# Fitting a nanobody to a Par3/HAL N-terminal domain

A tryptophan on a helix offered its broad aromatic ring at the binding site, among charged side chains and a loop bearing a tyrosine. This surface belonged to a Par3/HAL N-terminal domain-containing protein from Pelagomonadales, and the binder was a 124-residue nanobody.

Target sequence: MLDVVVRDKCIKVSCGAATQRVKWLGHVGIARYDDKTYQGWKQLGVPTKITKADGVELDPGAVVREVLNDGDTVYVSHSLEPQDAERQD

Starting nanobody: EVQLVESGGGLVRAGGSLRLSCAASLRYDPGIELTMGWFRQDPGKEREFVAAINWNIGRTSYPDSVKGRFTISKDNARNAVYLQMNNLKPEDTAVYYCAVRVIYPDSDGPEDYWGQGTQVTVSS

Computed backbone of the complex, before any changes:
Amino acid sequence: MLDVVVRDKCIKVSCGAATQRVKWLGHVGIARYDDKTYQGWKQLGVPTKITKADGVELDPGAVVREVLNDGDTVYVSHSLEPQDAERQD
Amino acid sequence: EVQLVESGGGLVRAGGSLRLSCAASLRYDPGIELTMGWFRQDPGKEREFVAAINWNIGRTSYPDSVKGRFTISKDNARNAVYLQMNNLKPEDTAVYYCAVRVIYPDSDGPEDYWGQGTQVTVSS
């Protein structure tokens, strides 16, 4: 299980055998960012960068089990700014 | 290509119940992100979200308009979802569409698939 951080949310993602590509984590994190509809890409667009907790940028084509371990945290950058979160001001 | 087969629509009196079914040709696998759900549409209007279940975490979601009256559930063995609709009202009359959203392991984003729709008519 990995922690996928998107903006202000930490989303726990189970990967099974972890044979997915790193970019899959980005898409899942963005989709689940909207926990009502699971259409978070409408607010955030697509993942643009995925970074480990130590700041190392991951290759989006890399296989998850080869570059990440259970309990690791990744941070997902996104191509669009959300409508609802920035309206607090 | 994901194919969706809907059933269970029909005519019912207000206060009655219907159960919709949707079977998908897609097999769930922990390597995908799978959400299934239901939308409805009146003629000339935009599709309205009715219910969703995320297969990976089992979480359900409903808008306030149906919360407490509608229940979505899944059947892992059949790759199917069901929508139990209780205390139906005339305003629930619509074409109901099954929807699948999947993110494949190598995908560049979510892929959406829609059923043909099934008519639900609630008479006074």
């Amino acid at each position: 299980m990995l922690d996928v951080v998107v903006r202000d949310k930490c989303i726990k993602v189970s990967c099974g055998a972890a044979t997915q590509r790193v970019k899959w984590l980005g898409h899942v994190g963005i989709a689940r960012y909207d926990d009502k509809t699971y259409q978070g890409w409408k607010q955030l667009g697509v993942p643009t960068k995925i970074t480990k907790a130590d700041g190392v940028e991951l290759d989006p084509g890399a296989v998850v089990r080869e570059v990440l371990n259970d309990g690791d945290t990744v941070y997902v950058s996104h191509s669009l700014e959300p409508q609802d979160a920035e309206r607090q001001d | 290509e994901v194919q969706l087969v809907e059933s269970g629509g029909g005519l019912v009196r207000a206060g009655g119940s219907l159960r919709l079914s949707c079977a998908a040709s897609l097999r769930y696998d922990p390597g995908i992100e799978l959400t299934m759900g239901w939308f409805r549409q009146d003629p000339g209007k935009e599709r309205e979200f009715v219910a969703a279940i995320n297969w990976n975490i089992g979480r359900t979601s409903y808008p306030d308009s149906v919360k407490g009256r509608f229940t979505i559930s899944k059947d892992n063995a059949r790759n199917a979802v069901y929508l139990q609709m209780n205390n139906l009202k005339p305003e629930d009359t619509a074409v109901y569409y099954c929807a699948v959203r999947v993110i494949y392991p190598d995908s560049d984003g979510p892929e959406d698939y829609w059923g043909q729709g099934t008519q639900v008519t609630v008479s006074s």

All structures and binding effects here were computed from modelled interfaces, not measured. Numbering runs sequentially along each chain, without an antibody scheme. Each candidate was built from and compared with the incumbent, the best design so far.

## 1. G31Q and S61I

The binder's G31, in CDR1, grazed target Q20 and W24, while S61, in CDR2, hydrogen-bonded to the backbone of target K36. For this binder, the mutations together were predicted to help binding greatly, and the candidate became the incumbent.

Q31 hydrogen-bonded to the backbone of target C15 and rested against Q20. I61 lay against target K36, T37 and Y38, and binder R59 also met Y38. Both larger side chains plausibly covered more surface, but this comparison could not divide the credit.

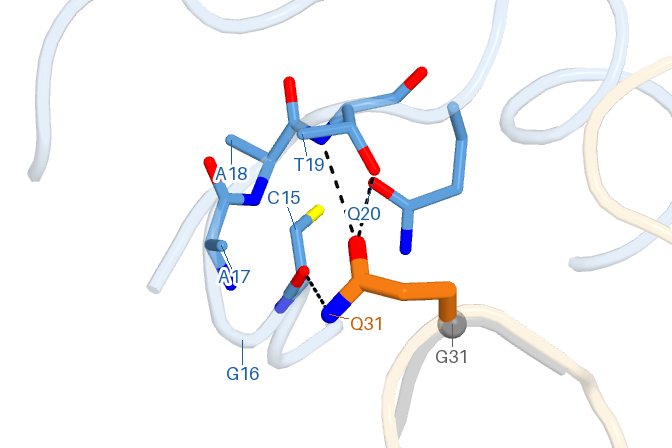
G31Q beside target C15 through Q20, with the old side chain gray, the new one orange and target residues blue. The close-ups each come from a single predicted structure, whose polar contacts are dashed; the description keeps to bonds found in a majority of the models.

## 2. D112V

The binder's D112, in CDR3, had no lasting contact with the target. Relative to the incumbent, D112V made the predicted interaction stronger and was carried forward.

Valine made no steady contact either. Elsewhere, the backbone of binder G109 gained a hydrogen bond to target H27, while binder R59 and R101 lost their packing against target Y38 and Q39, respectively. The benefit may have come indirectly, through how CDR3 settled.

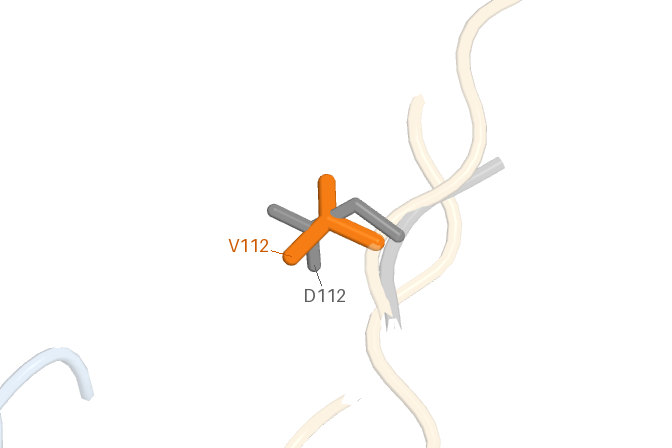
D112V, with no target residue near enough to draw.

## 3. G109S

The binder's G109, in CDR3, hydrogen-bonded through its backbone to target H27. G109S, placed in the incumbent, seemed unfavorable to predicted binding and was set aside.

Serine only brushed H27, although binder I57 gained contact with target Y38. Glycine permits unusual backbone angles, which may have made the lost bond possible.

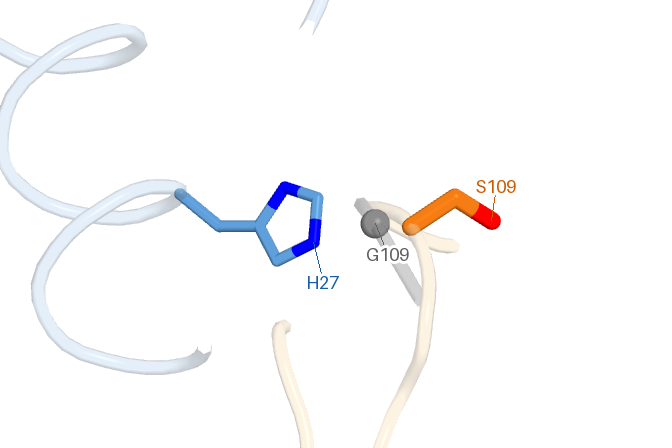
G109S beside target H27.

## 4. R59Y and I61V

In the binder's CDR2, R59 skimmed target Y38, and I61 rested against K36 and Y38. For this binder, the pair was computed to be roughly binding-neutral, so the incumbent stayed.

Y59 remained marginal, and V61 kept the same partners as isoleucine. The aromatic ring apparently found no useful stacking.

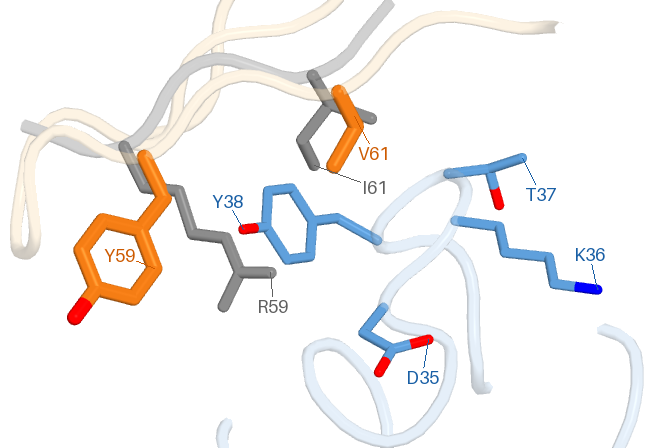
I61V and R59Y near target D35 through Y38.

## 5. D108I

The binder's D108, in CDR3, formed a salt bridge with target K23 and hydrogen-bonded through its backbone to H27. Relative to the incumbent, D108I made the modelled interaction much weaker and was rejected.

Isoleucine kept the backbone bond but lost the salt bridge, and binder G109 lost its bond to target H27. Replacing the lysine's charged partner with hydrocarbon probably explained much of the cost.

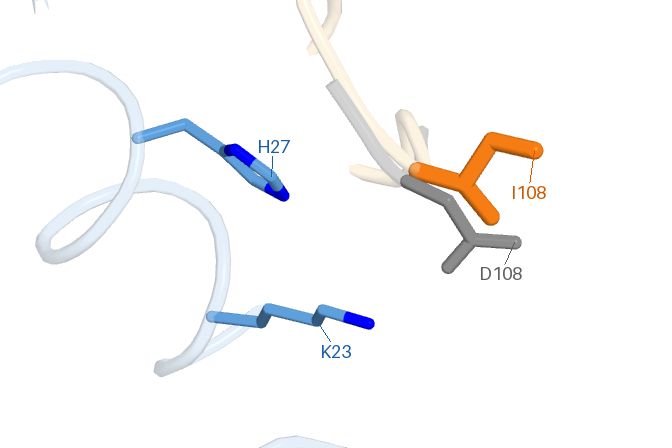
D108I beside target K23 and H27.

## 6. D108T

Threonine next replaced the same binder aspartate, the partner of target K23 and H27. Placed in the incumbent, D108T appeared unfavorable to predicted binding and was not kept.

Again the backbone bond survived without the salt bridge. Small, polar threonine cost less than isoleucine, but a hydroxyl apparently could not substitute for a negative charge.

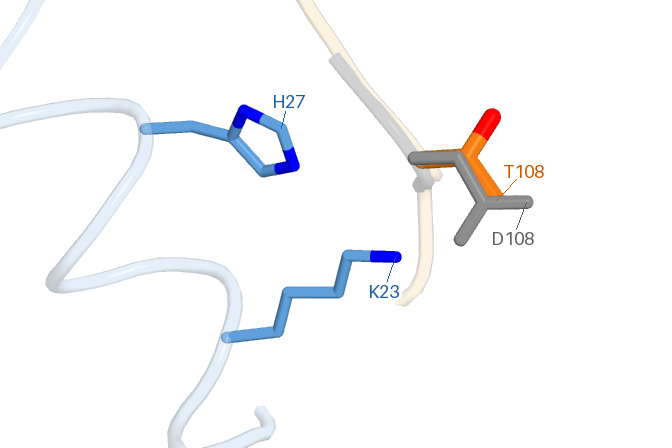
D108T beside target K23 and H27.

## 7. Q31Y and D106E

In the incumbent, Q31 hydrogen-bonded to target T19 and, through its backbone, to Q20. The backbone of binder D106, in CDR3, bonded to target K23. For this binder, the two mutations were predicted to hinder binding severely and were dropped.

No reliable binding arrangement emerged. A bulky ring or a longer acid might have fitted poorly, but neither could be singled out.

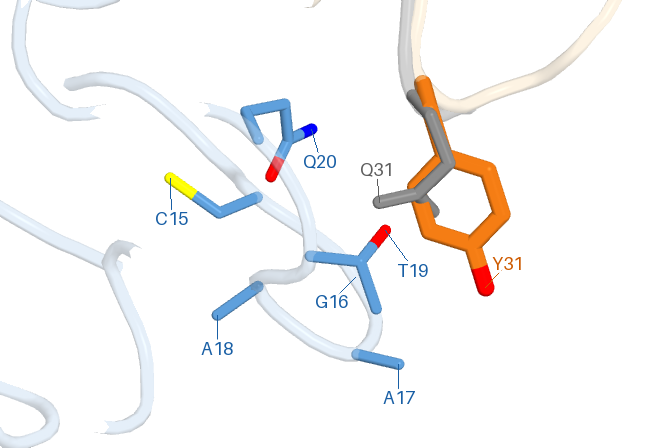
Q31Y near target C15 through Q20.

## 8. R59K

The binder's R59 made only glancing contact with target Y38. Relative to the incumbent, R59K left the predicted interaction neither stronger nor weaker and was not adopted.

Lysine grazed target D35 and Y38, and binder I57 settled against Y38. Exchanging positive side chains at the interface's edge probably changed little.

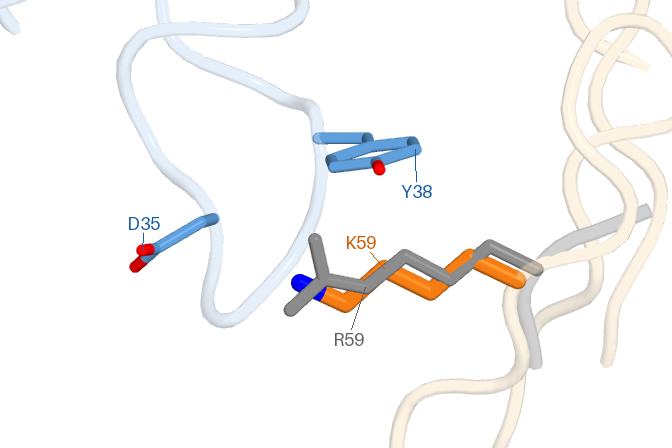
R59K near target D35 and Y38.

## 9. T35V and N54I

The binder's T35, in CDR1, lightly touched target Y38, while N54, in CDR2, packed against it. In the incumbent, these mutations seemed highly unfavorable to computed binding and were discarded.

Both local contacts persisted, but the backbones of binder Q31 and G109 lost their bonds to target Q20 and H27, respectively. The polar originals may have supported the loops' shapes, although their separate roles remained unresolved.

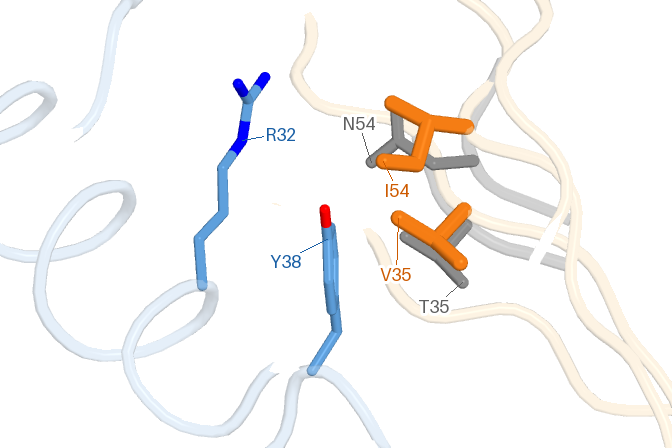
N54I and T35V near target R32 and Y38.

## 10. I61S and G109S

The binder's I61 lay against target K36 and Y38, and the backbone of binder G109 bonded to target H27. For this binder, the two serines were predicted to help binding, and the candidate became the incumbent.

S61 touched target K36 and regained the bond to its backbone, while S109 only brushed H27. Binder F49, A52 and R101 gained packing against target K36, Y38 and Q39, respectively. Because G109S alone had hurt the same incumbent, restoring S61 probably supplied the benefit. That also hinted that G31Q had driven the first candidate's gain.

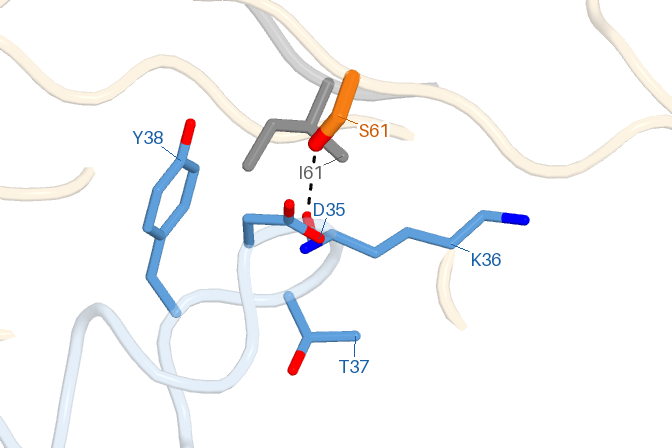
I61S beside target D35 through Y38.

## 11. D106H and D108I

Both binder aspartates engaged target K23, D106 through its backbone and D108 through a salt bridge. D108 also bonded to target H27. Relative to the incumbent, the pair made the expected interaction far weaker and was rejected.

The nanobody could not be placed with confidence. Losing both acids near a lysine was a plausible cause, though D108I alone had already been very costly.

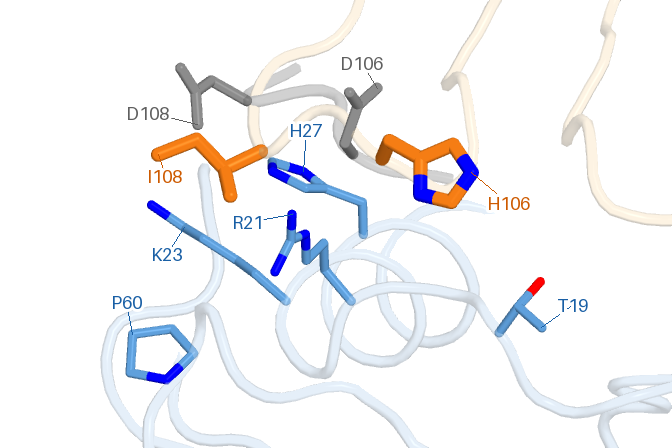
D108I and D106H near target R21, K23 and H27.

## 12. I32G

The binder's I32, in CDR1, scarcely reached target W24. Placed in the incumbent, I32G looked strongly unfavorable to predicted binding and was dropped.

Glycine still grazed W24. Binder Q31 lost its bond to target T19, although binder P110 and V112 gained contact with target H27 and W41, respectively. Isoleucine may have braced CDR1 in a way flexible glycine could not.

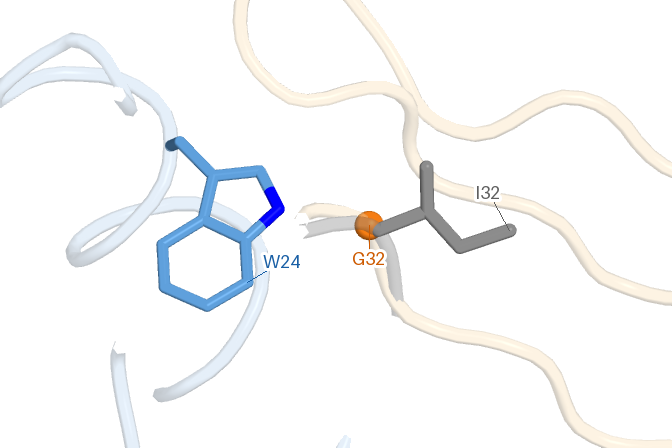
I32G beside target W24.

## 13. P30S

The binder's P30, in CDR1, skimmed target S14, C15 and Q20. For this binder, P30S was predicted to be about binding-neutral, and the incumbent stood.

Serine brushed the same residues and target G16, suggesting that proline's rigid ring mattered little here.

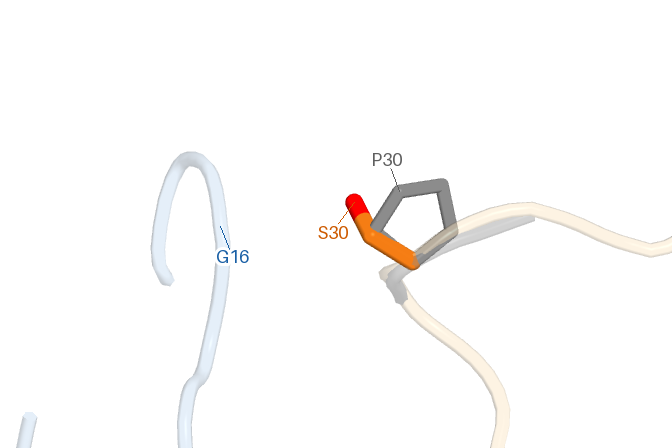
P30S near target G16.

## 14. P105A and D108I

The binder's P105, in CDR3, rested on target Q20 and shared a backbone-to-backbone hydrogen bond with R21. Binder D108 held target K23 and H27. Relative to the incumbent, these mutations made the computed interaction much weaker and were discarded.

No dependable complex emerged. The missing aspartate could have sufficed, leaving alanine's effect unknown.

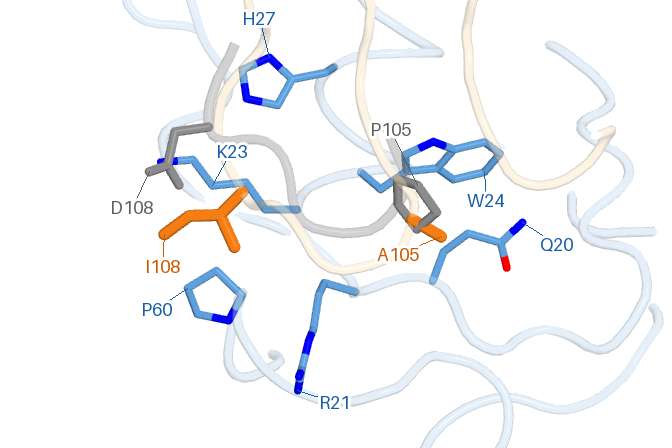
P105A and D108I near target Q20, R21, K23, W24 and H27.

## 15. D108I

Binder D108, still paired with target K23 and bonded to H27, was now mutated alone in the incumbent carrying S61 and S109. There, D108I seemed highly unfavorable to predicted binding and was rejected.

The nanobody's placement was again uncertain. This mutation therefore needed no companion to unsettle the model, probably because it removed the salt bridge.

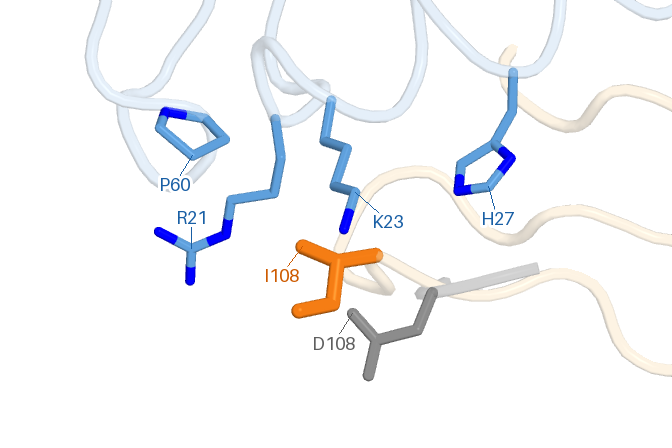
D108I near target R21, K23, H27 and P60.

## 16. P105A and D106H

The binder's P105 contacted target Q20 and R21, while D106 bonded through its backbone to target K23. For this binder, the pair was predicted to hinder binding greatly and was not kept.

Alanine preserved proline's contacts, and binder P110 gained contact with target H27. H106, however, lost the K23 bond and merely grazed target R21. That pointed toward position 106, though losing proline's stiffness could also have contributed.

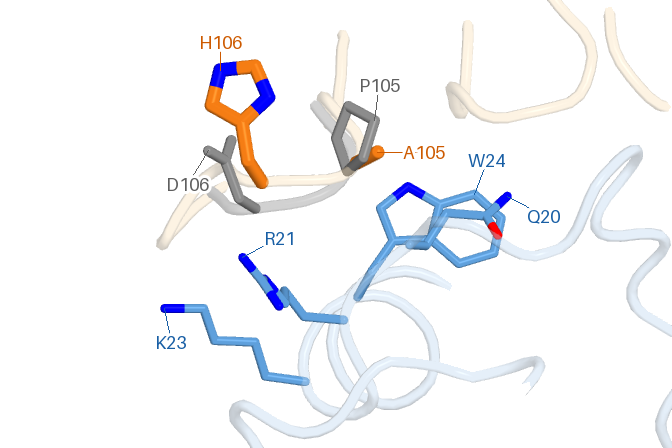
P105A and D106H near target Q20, R21, K23 and W24.

## 17. R101G

The binder's R101, in CDR3, hydrogen-bonded to the backbone of target T37 and lay against Q39 and W41. Relative to the incumbent, R101G made the predicted interaction stronger and was carried forward.

Glycine had no lasting target contact, but binder V112 now packed against target W41. Removing arginine may have made room for valine or avoided the cost of partly burying a charge.

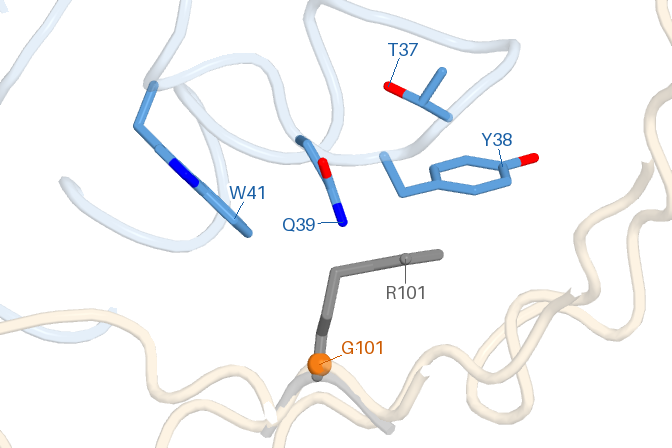
R101G near target T37, Y38, Q39 and W41.

## 18. A52L and Y104L

The binder's A52, in CDR2, sat against target Y38, while Y104, in CDR3, brushed target W24. In the incumbent, the two leucines seemed inconsequential for predicted binding and were not adopted.

L52 packed against target T37 instead, L104 still skimmed W24, and binder Q31 lost its bond to target T19. These changes may have been minor or offset one another.

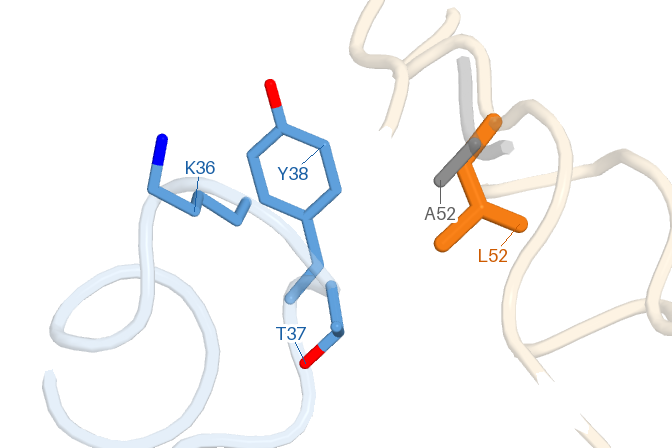
A52L beside target K36, T37 and Y38.

## 19. E33I

The binder's E33, in CDR1, leaned on target V28 and formed a salt bridge with R32. For this binder, E33I was predicted to hinder binding severely and was rejected.

Isoleucine found no steady contact, and the nanobody shifted. Binder Q31 lost its bonds to target A17 and T19, and binder I103 lost its backbone bond to target W24. The salt bridge had probably helped hold the whole binder in position.

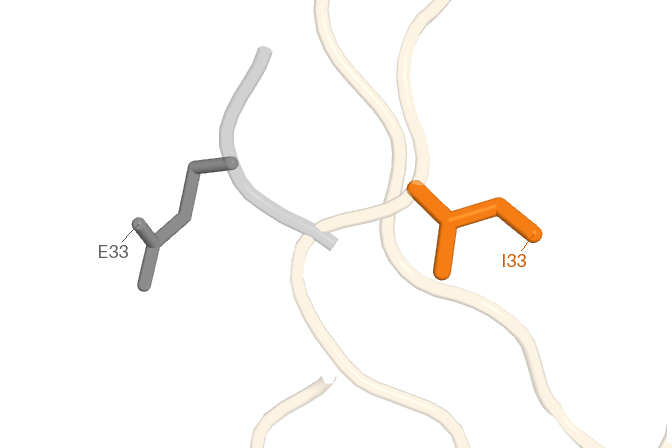
E33I, with the old binder overlaid on the new pose and no target residue near enough to draw.

## The resulting design

Candidate 17 was the best overall, with a confidently modelled interface and far better predicted binding than the start. It carried G31Q, R101G, G109S and D112V, with position 61 back at serine.

Final nanobody: EVQLVESGGGLVRAGGSLRLSCAASLRYDPQIELTMGWFRQDPGKEREFVAAINWNIGRTSYPDSVKGRFTISKDNARNAVYLQMNNLKPEDTAVYYCAVGVIYPDSDSPEVYWGQGTQVTVSS

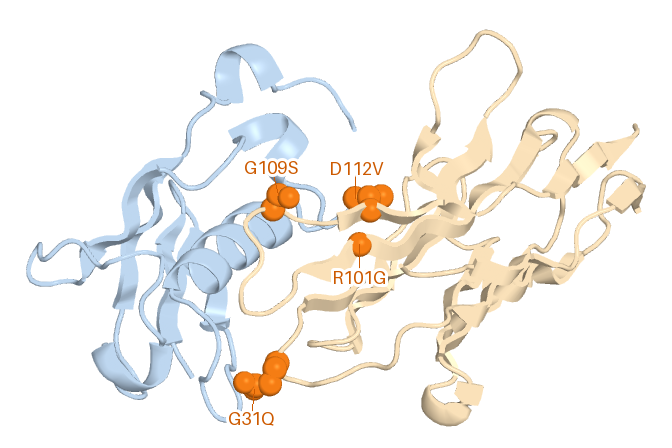
The final complex, with the target pale blue, the binder pale orange and side chains differing from the start as orange spheres.

## What the target wanted from a binder

The predictions favored acids at binder positions 33 and 108, facing target R32 and K23. They also favored hydrogen-bonding side chains along the target's loops: glutamine at 31 beside target A17 through Q20, and serine at 61 for the backbone of target K36.

Nonpolar CDR3 residues supplied packing, with I103 on target W24, H27 and V28, P105 on Q20, and P110 and V112 on W41, although I103 and P110 were never varied. Glycine was preferred to arginine at binder position 101, while positions 30 and 59 tolerated the changes tried.

The predictions argued against removing either salt bridge or reducing binder I32 to glycine. On evidence from paired mutations only, they also disfavored replacing binder D106, or making binder T35 and N54 both hydrophobic beside target Y38.